# Design review: a nanobody against bacterial MacB

Target, the macrolide export ATP-binding/permease protein MacB (possibly one domain of it): MIQLRGIHKSYWMGTNRLHVLRGIDLDIAPGEFVAIMGASGSGKSTLMNVLGLLDNYDEGEYRFDGELYRDLSETRSARIRSERIGFVFQSFHLIPFKTALSNVALPLYYRKVPRRERLGLAAEYLARVGLADRATHLPRELSGGQQQRVAIARALISRPRILLADEPTGALDSQTSREIMAVLQDVQSEGVAVVIVTHEHAIASMTDRVIHLVDGEIASDRRQQRRPALDVPVPGLESTPSRIAAAS

Starting nanobody: QVQLVETGGGLVQAGGSLRLSCAASGRTSSIALMAWFRQAPGTEREFVALIDRKGNAVYADSVKGRFVISRDNDKNMAYLQMNSLKSEDTAIYYCGAFVSRRLYRGFGGGPHIYWGQGTQVTVSS

Structure prediction before any mutation:
Amino acid sequence: MIQLRGIHKSYWMGTNRLHVLRGIDLDIAPGEFVAIMGASGSGKSTLMNVLGLLDNYDEGEYRFDGELYRDLSETRSARIRSERIGFVFQSFHLIPFKTALSNVALPLYYRKVPRRERLGLAAEYLARVGLADRATHLPRELSGGQQQRVAIARALISRPRILLADEPTGALDSQTSREIMAVLQDVQSEGVAVVIVTHEHAIASMTDRVIHLVDGEIASDRRQQRRPALDVPVPGLESTPSRIAAAS
Amino acid sequence: QVQLVETGGGLVQAGGSLRLSCAASGRTSSIALMAWFRQAPGTEREFVALIDRKGNAVYADSVKGRFVISRDNDKNMAYLQMNSLKSEDTAIYYCGAFVSRRLYRGFGGGPHIYWGQGTQVTVSS
């Protein structure tokens, strides 16, 4: 799905060069669940921005399903982002005067899907993240975890190939962080590739593959057995494994 | 495991009124939203209205001000009062129930939406 070969990225502050990515080689297969870790200044957010077409790159090749992404026009980049890439951010980026339903529907509005079609789909996606009963609420009326679930539903409504999450639990307490990671594990289980950027080892342990970035280079790239985000079951309904079959 | 049955469809003259009912049965405590959709021949199913358990409603622009959705949680019923009917309101009307499962697989565990079989509404001039 994604192939990076020799990716370099620098920023210029007057005459000073910040060489942030220093020859990244990375493959991401369809449906993978990947954590990118590193200290502040390691380049992990820059790598996420390059993957998401939010920033260009200076050297190398970025291929997505075999298509080379080089020197893309602003129009083409925006179309690829809207069709192929979902984004989730630490600060949620919800529109504060729009309901959860309207926030989730927003990507379809930009794609000119009629309101009568997009509101039904938005309600469906809210139901999938456990928030149908909050559909008419404004972001201020939602907890941070609920806001992040709205953002996840919004990112998924256009049916992207990949979800890119930049510190998706960074503004949340530990229990809420595990709940969000459980949603992301479910998203991946349905075939969407998920890439998160995090500095937290506990969060990275909930993915299938951990990539460590050090000073703009991949220091390690290891597969692992994911740690379940929640110690199942779902509160109240599925708390007892091997329930009697009649307890449907 | 939610079943929905619509009633109240029929033939009505333009400018008239009709009231649709939707009875839910099964695991009704899991229903977060009840909704009405409609489908005219040769078109996609389109959203009409939805209502949450607290009575907050959202409408499609084409019906706002003419249609009123309501809900009786104790009877597990949703209603659609359709006033000032127009020929373009002619369609099969479907009841939908949206289920939310807290901390459960939002994308992998069973249906999140249940549909009724639909009821025909025909508006004649």

The site was a largely helical surface of the target, taking in Leu101, the stretch from Arg115 to Thr136, Arg149, and residues from Glu179 to Glu190. Numbering is sequential along each chain and follows no antibody scheme. All structures, and all verdicts on whether a swap helped, hurt or left binding alone, came from computation rather than measurement.

At the start, the nanobody's framework lay against target Arg115, Arg116, Leu119 and Gly120. CDR1 met the target's Ala132 and Asp133, CDR2 its Leu101 and Thr136, and CDR3 reached from its Ala123 to Val234.

## CDR3 and the target surface around Ala127

Round 1 put asparagine in place of Ser100 and glycine in place of Leu103 on the binder, and predicted binding was flat against the running best. Ser100 had only grazed target residues Gly130 to Asp133, whereas asparagine hydrogen-bonded to Asp133 and the backbone of the other three. Position 103 made little contact either way, and the pose shifted. The extra hydrogen bonds brought no net gain, so the starting design stayed.

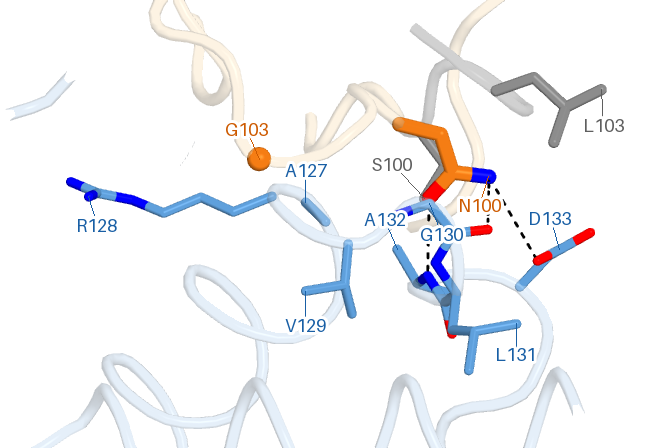
Asparagine in place of Ser100 and glycine in place of Leu103 near target Ala127 to Asp133, with old side chains gray, new ones orange and target residues blue. The close-ups each come from a single predicted structure, whose polar contacts are dashed; the text goes by what most predictions agree on, which may be fewer bonds.

Round 2 combined isoleucine in place of Asn56, asparagine in place of Phe98 and threonine in place of Ser100. This variant's affinity probably sank far below the running best, and it could not be placed reliably on the target. Asn56 had rested on target Thr136, and Phe98 on target Ala123 and Glu124. Losing the ring's broad contact with that helix may have hurt, though the swaps could not be separated.

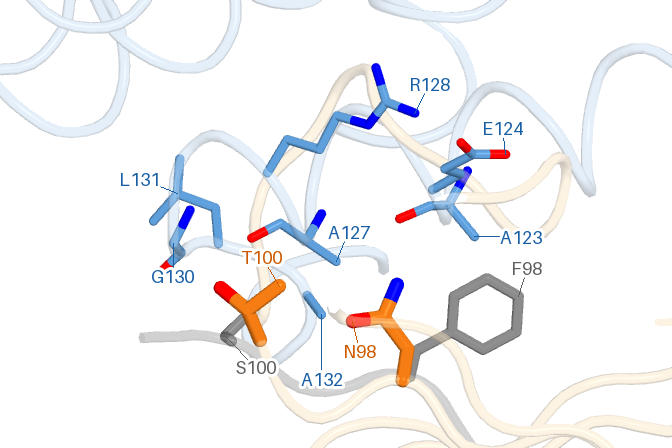
Threonine in place of Ser100 and asparagine in place of Phe98, laid onto the earlier pose beside target Ala123, Glu124 and Gly130.

When round 3 introduced glycine in place of Tyr104 and leucine in place of Phe107, predicted binding improved. Tyr104 had leaned on target Val234, while glycine merely brushed that region. Position 107 left target Arg128 and Glu190 for Ser189. In the shifted pose, binder Arg101 gained a backbone hydrogen bond with target Ala127, contact with Arg128 and a salt bridge to Glu190. Shedding two rings perhaps let the loop settle differently. This became the running best.

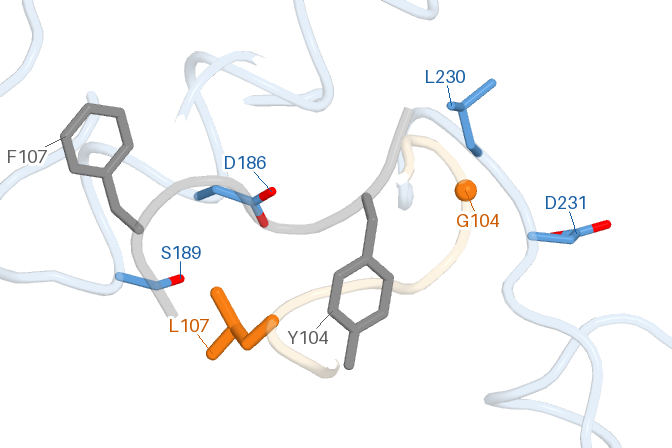
Glycine in place of Tyr104 and leucine in place of Phe107 near target Asp186, Ser189 and Leu230, with the old binder laid onto the new pose.

Round 4 tried tyrosine in place of Val99 and serine in place of Arg101, and modelled affinity came out behind the running best. Tyrosine, like valine, hardly reached the target. Serine preserved the contacts with target Ala127 and Arg128 but lacked arginine's salt bridges to Asp186 and Glu190. That lost charge pairing plausibly outweighed new contacts from binder Leu107 and Gly108.

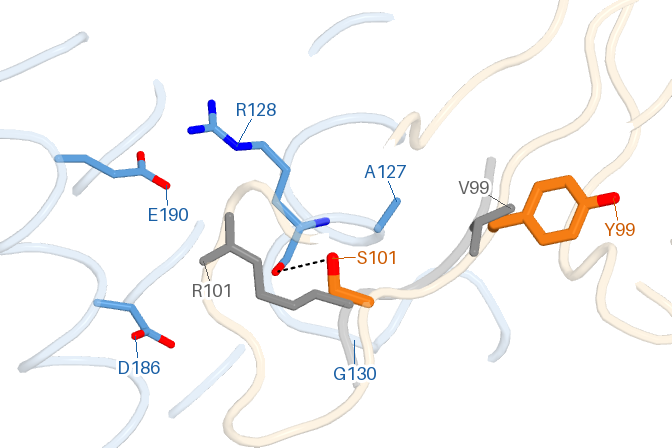
Serine in place of Arg101 and tyrosine in place of Val99, with target Ala127, Arg128, Asp186 and Glu190.

## CDR2 beside target Arg115

In round 5, the model suggested that histidine in place of Asn56 and arginine in place of Val58 left affinity far lower than before. Histidine still lay against target Thr136. Valine, however, had made a nonpolar contact with target Leu101, and arginine instead brought a positive charge close to target Arg115. Repulsion and lost packing were the likeliest causes.

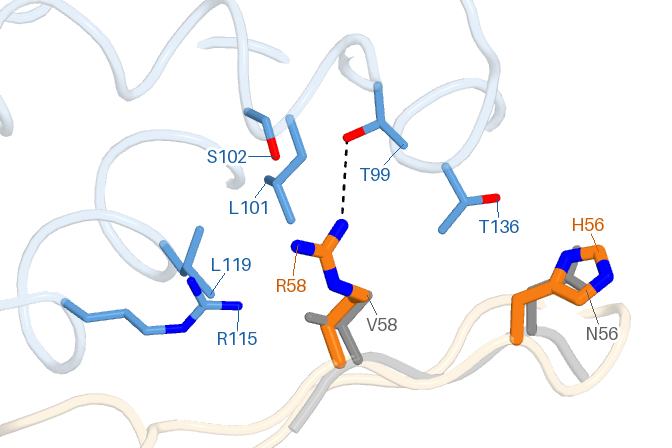
Arginine in place of Val58 and histidine in place of Asn56, with target Leu101, Arg115 and Thr136.

## The length of CDR3 and neighbouring CDR1

Round 6 placed leucine in place of Gly104, tyrosine in place of Arg105 and arginine in place of Ile113, and predicted binding was sharply down. No dependable pose emerged. Positions 104 and 105 had only skimmed the target near Val232 and Pro233, while Ile113 had sat on target Glu124. Those contacts did not single out a cause.

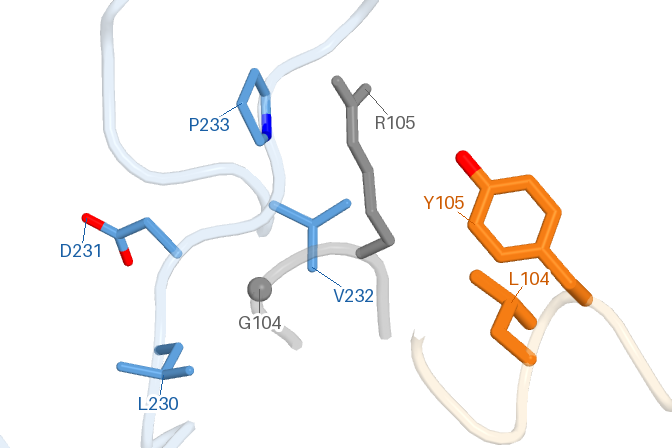
Tyrosine in place of Arg105 and leucine in place of Gly104, laid onto the earlier pose near target Leu230 to Pro233.

Round 7 brought leucine in place of Phe98, arginine in place of Ser100 and isoleucine in place of Leu107. Affinity probably fell well below the running best, and the model again found no convincing arrangement. Ser100 had been tucked against target Gly130, hydrogen-bonding to the backbone of Ala132, where arginine may have been too long. The swaps also removed the Phe98 ring and reshaped the side chain touching target Ser189.

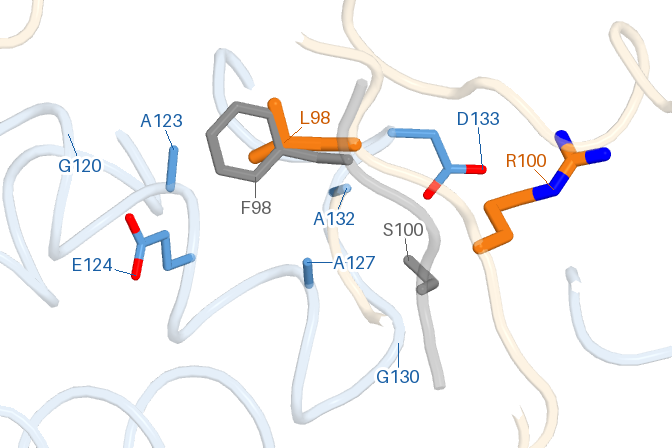
Leucine in place of Phe98 and arginine in place of Ser100, with target Ala123, Glu124, Gly130 and Ala132.

With glutamate in place of Ser30 and serine in place of Leu103 in round 8, computed binding improved. Position 30 had no lasting target contact before or after, and serine gave up leucine's contacts with target Arg149 and Glu179. The benefit was presumably indirect, since the pose moved. Binder Ser100 traded target Gly130 and Ala132 for a hydrogen bond to Asp133, and the backbone of binder Arg105 bonded to target Arg149, although binder Arg101 lost its bond with target Ala127. Both swaps were carried forward.

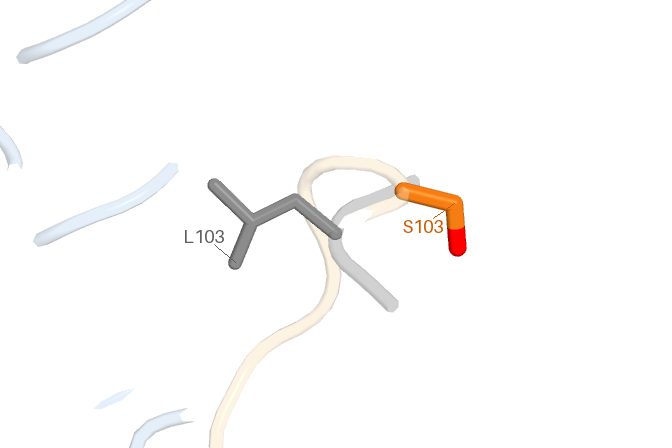
Serine in place of Leu103, with the old binder laid onto the new pose and no target residue near enough to draw.

Round 9 paired phenylalanine in place of Leu33 with tyrosine in place of Gly106, and expected affinity came out far behind the running best. The variant had no trustworthy pose. Leu33 had fitted against target Ala132 and Ala135, and Gly106 had lightly touched target Arg149, Val183, Asp186 and their neighbours. Either ring could have crowded its surroundings.

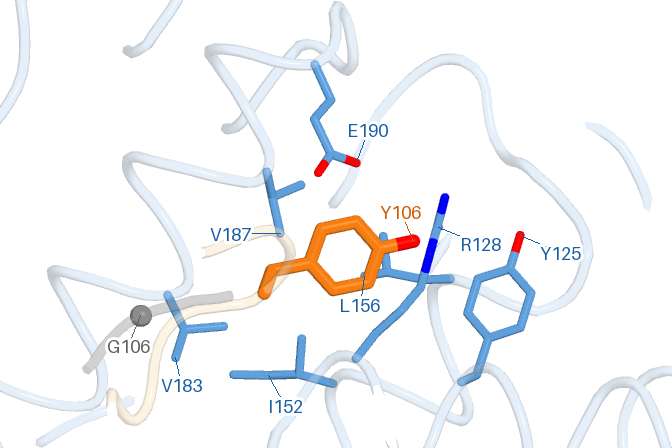
Tyrosine in place of Gly106, laid onto the earlier pose among target Arg128, Leu156, Val183 and Val187.

For round 10, the model indicated that threonine in place of Leu33 and leucine in place of Arg101 left affinity much lower. Threonine hydrogen-bonded to the backbone of target Ala132 but lost the packing on both alanines, a nonpolar patch that seemed better suited to leucine. At position 101, arginine by now only grazed target Gly130, and leucine lay against it. Binder Ser100 also lost its hold on target Asp133, and binder Tyr59 its backbone bond to target Arg115.

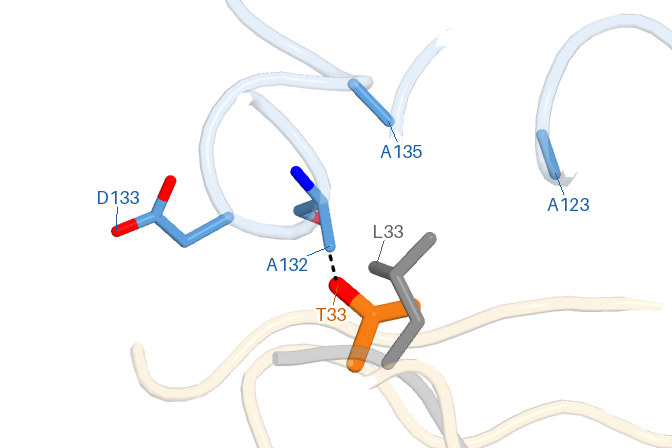
Threonine in place of Leu33, with target Ala132, Asp133 and Ala135.

## The CDR3 tip between target Arg128, Arg149 and Asp186

Round 11 put lysine in place of Arg102, serine in place of Gly108 and valine in place of Ile113, and predicted binding was up on the running best. Position 102 stayed clear of the target, and valine touched target Glu124 more lightly than isoleucine had. Unlike glycine, Ser108 settled against target Arg128 and shared a backbone hydrogen bond with it. The backbone of binder Gly106 also gained a bond to target Arg149. This anchoring may explain the gain, although no swap was tested alone. All three were kept.

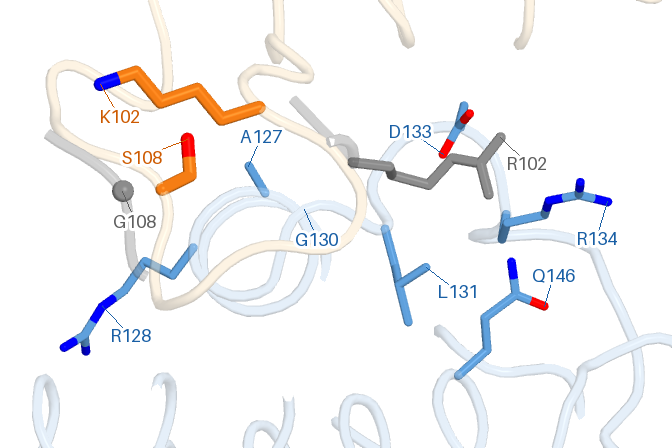
Serine in place of Gly108 and lysine in place of Arg102, with target Ala127, Arg128 and Gly130.

Round 12 used serine in place of Tyr59, phenylalanine in place of Gly106 and glutamate in place of Leu107, and affinity probably dropped far below the running best. Position 59 lost only a faint contact with target Arg115. Leu107 had by then nestled against target Val129, Val183, Asp186 and Val187, with a backbone hydrogen bond to Asp186. Phenylalanine took over much of that patch, while glutamate, a poor match for valines and an acid, scarcely touched the target. Position 106 lost its bond to target Arg149 and Ser108 left target Arg128, suggesting that filling the patch could not make up for a disturbed loop.

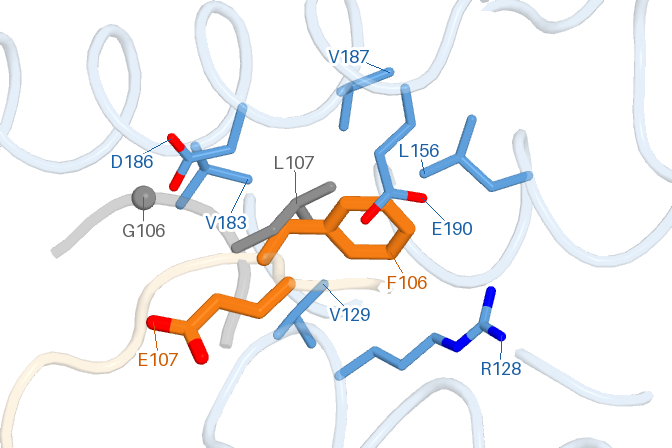
Phenylalanine in place of Gly106 and glutamate in place of Leu107 near target Val129, Val183, Asp186 and Val187, with the old binder laid onto the new pose.

When round 13 introduced arginine in place of Ser103 and isoleucine in place of Leu107, modelled binding declined. Neither residue at 103 held the target. Isoleucine kept none of leucine's contacts, and as the pose shifted, binder Gly106 and Ser108 lost their hydrogen bonds. Isoleucine branches closer to the backbone, so shape may have mattered as well as hydrophobicity.

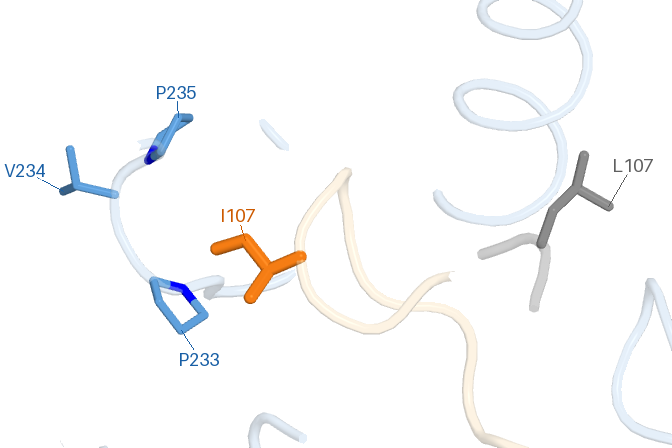
Isoleucine in place of Leu107 near target Pro233, Val234 and Pro235, with the old binder laid onto the new pose.

Round 14 tested glycine in place of Ser100 and asparagine in place of Ser103, and predicted affinity finished far behind the running best. Little changed locally, as Ser100 had only brushed target Gly130 and Asp133 and neither new residue made steady contact. Yet binder Gly106, Leu107 and Ser108 all lost their backbone hydrogen bonds to the target, hinting at an effect on loop shape.

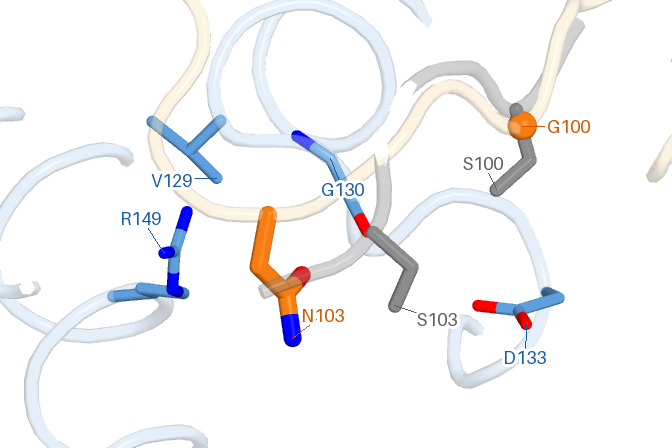
Glycine in place of Ser100 and asparagine in place of Ser103, with target Val129, Gly130, Asp133 and Arg149.

## The interface as a whole

The best design overall came from round 11 and carried the swaps of rounds 3, 8 and 11. It was predicted to bind far better than the start, with a confidently modelled interface.

Its sequence: QVQLVETGGGLVQAGGSLRLSCAASGRTSEIALMAWFRQAPGTEREFVALIDRKGNAVYADSVKGRFVISRDNDKNMAYLQMNSLKSEDTAIYYCGAFVSRKSGRGLSGGPHVYWGQGTQVTVSS

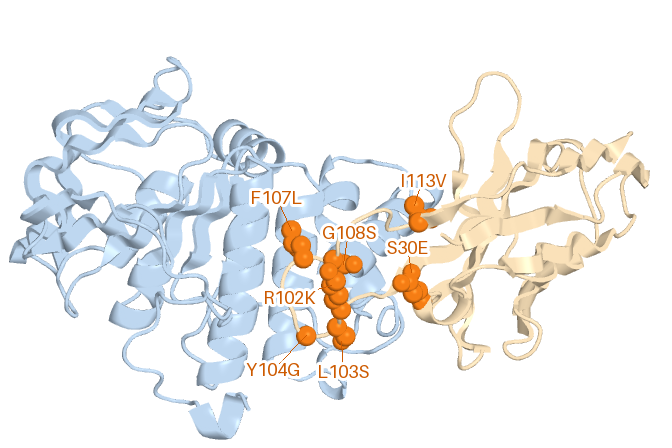
The whole complex, with the target pale blue, the binder pale orange and side chains that differ from the start shown as orange spheres.

The predictions favored a CDR3 tip held by backbone hydrogen bonds, from binder Arg105 and Gly106 to target Arg149, from Leu107 to target Asp186, and from Ser108 to target Arg128. They favored leucine at 107 for the patch of target Val129, Val183 and Val187, with small residues at 100, 103, 104 and 106.

Elsewhere, the preferred binder kept aromatic Phe98 on target Ala123 and Glu124, and His112 on target Ala127 and Arg128. Aliphatic Leu33 covered the target's Ala132 and Ala135, Val58 met its Leu101, and polar Asp52 and Asn56 met its Thr136. Framework Phe37, Glu46 and Phe47 lay along the target's Arg116 to Gly120, while Asp61 paired with its Arg115.

The predictions disfavored variants with a positive charge at 58, a ring at 106, glutamate or isoleucine at 107, or replacements for Leu33, Phe98 or Arg101. Because swaps always came in groups, each of these preferences remained an inference.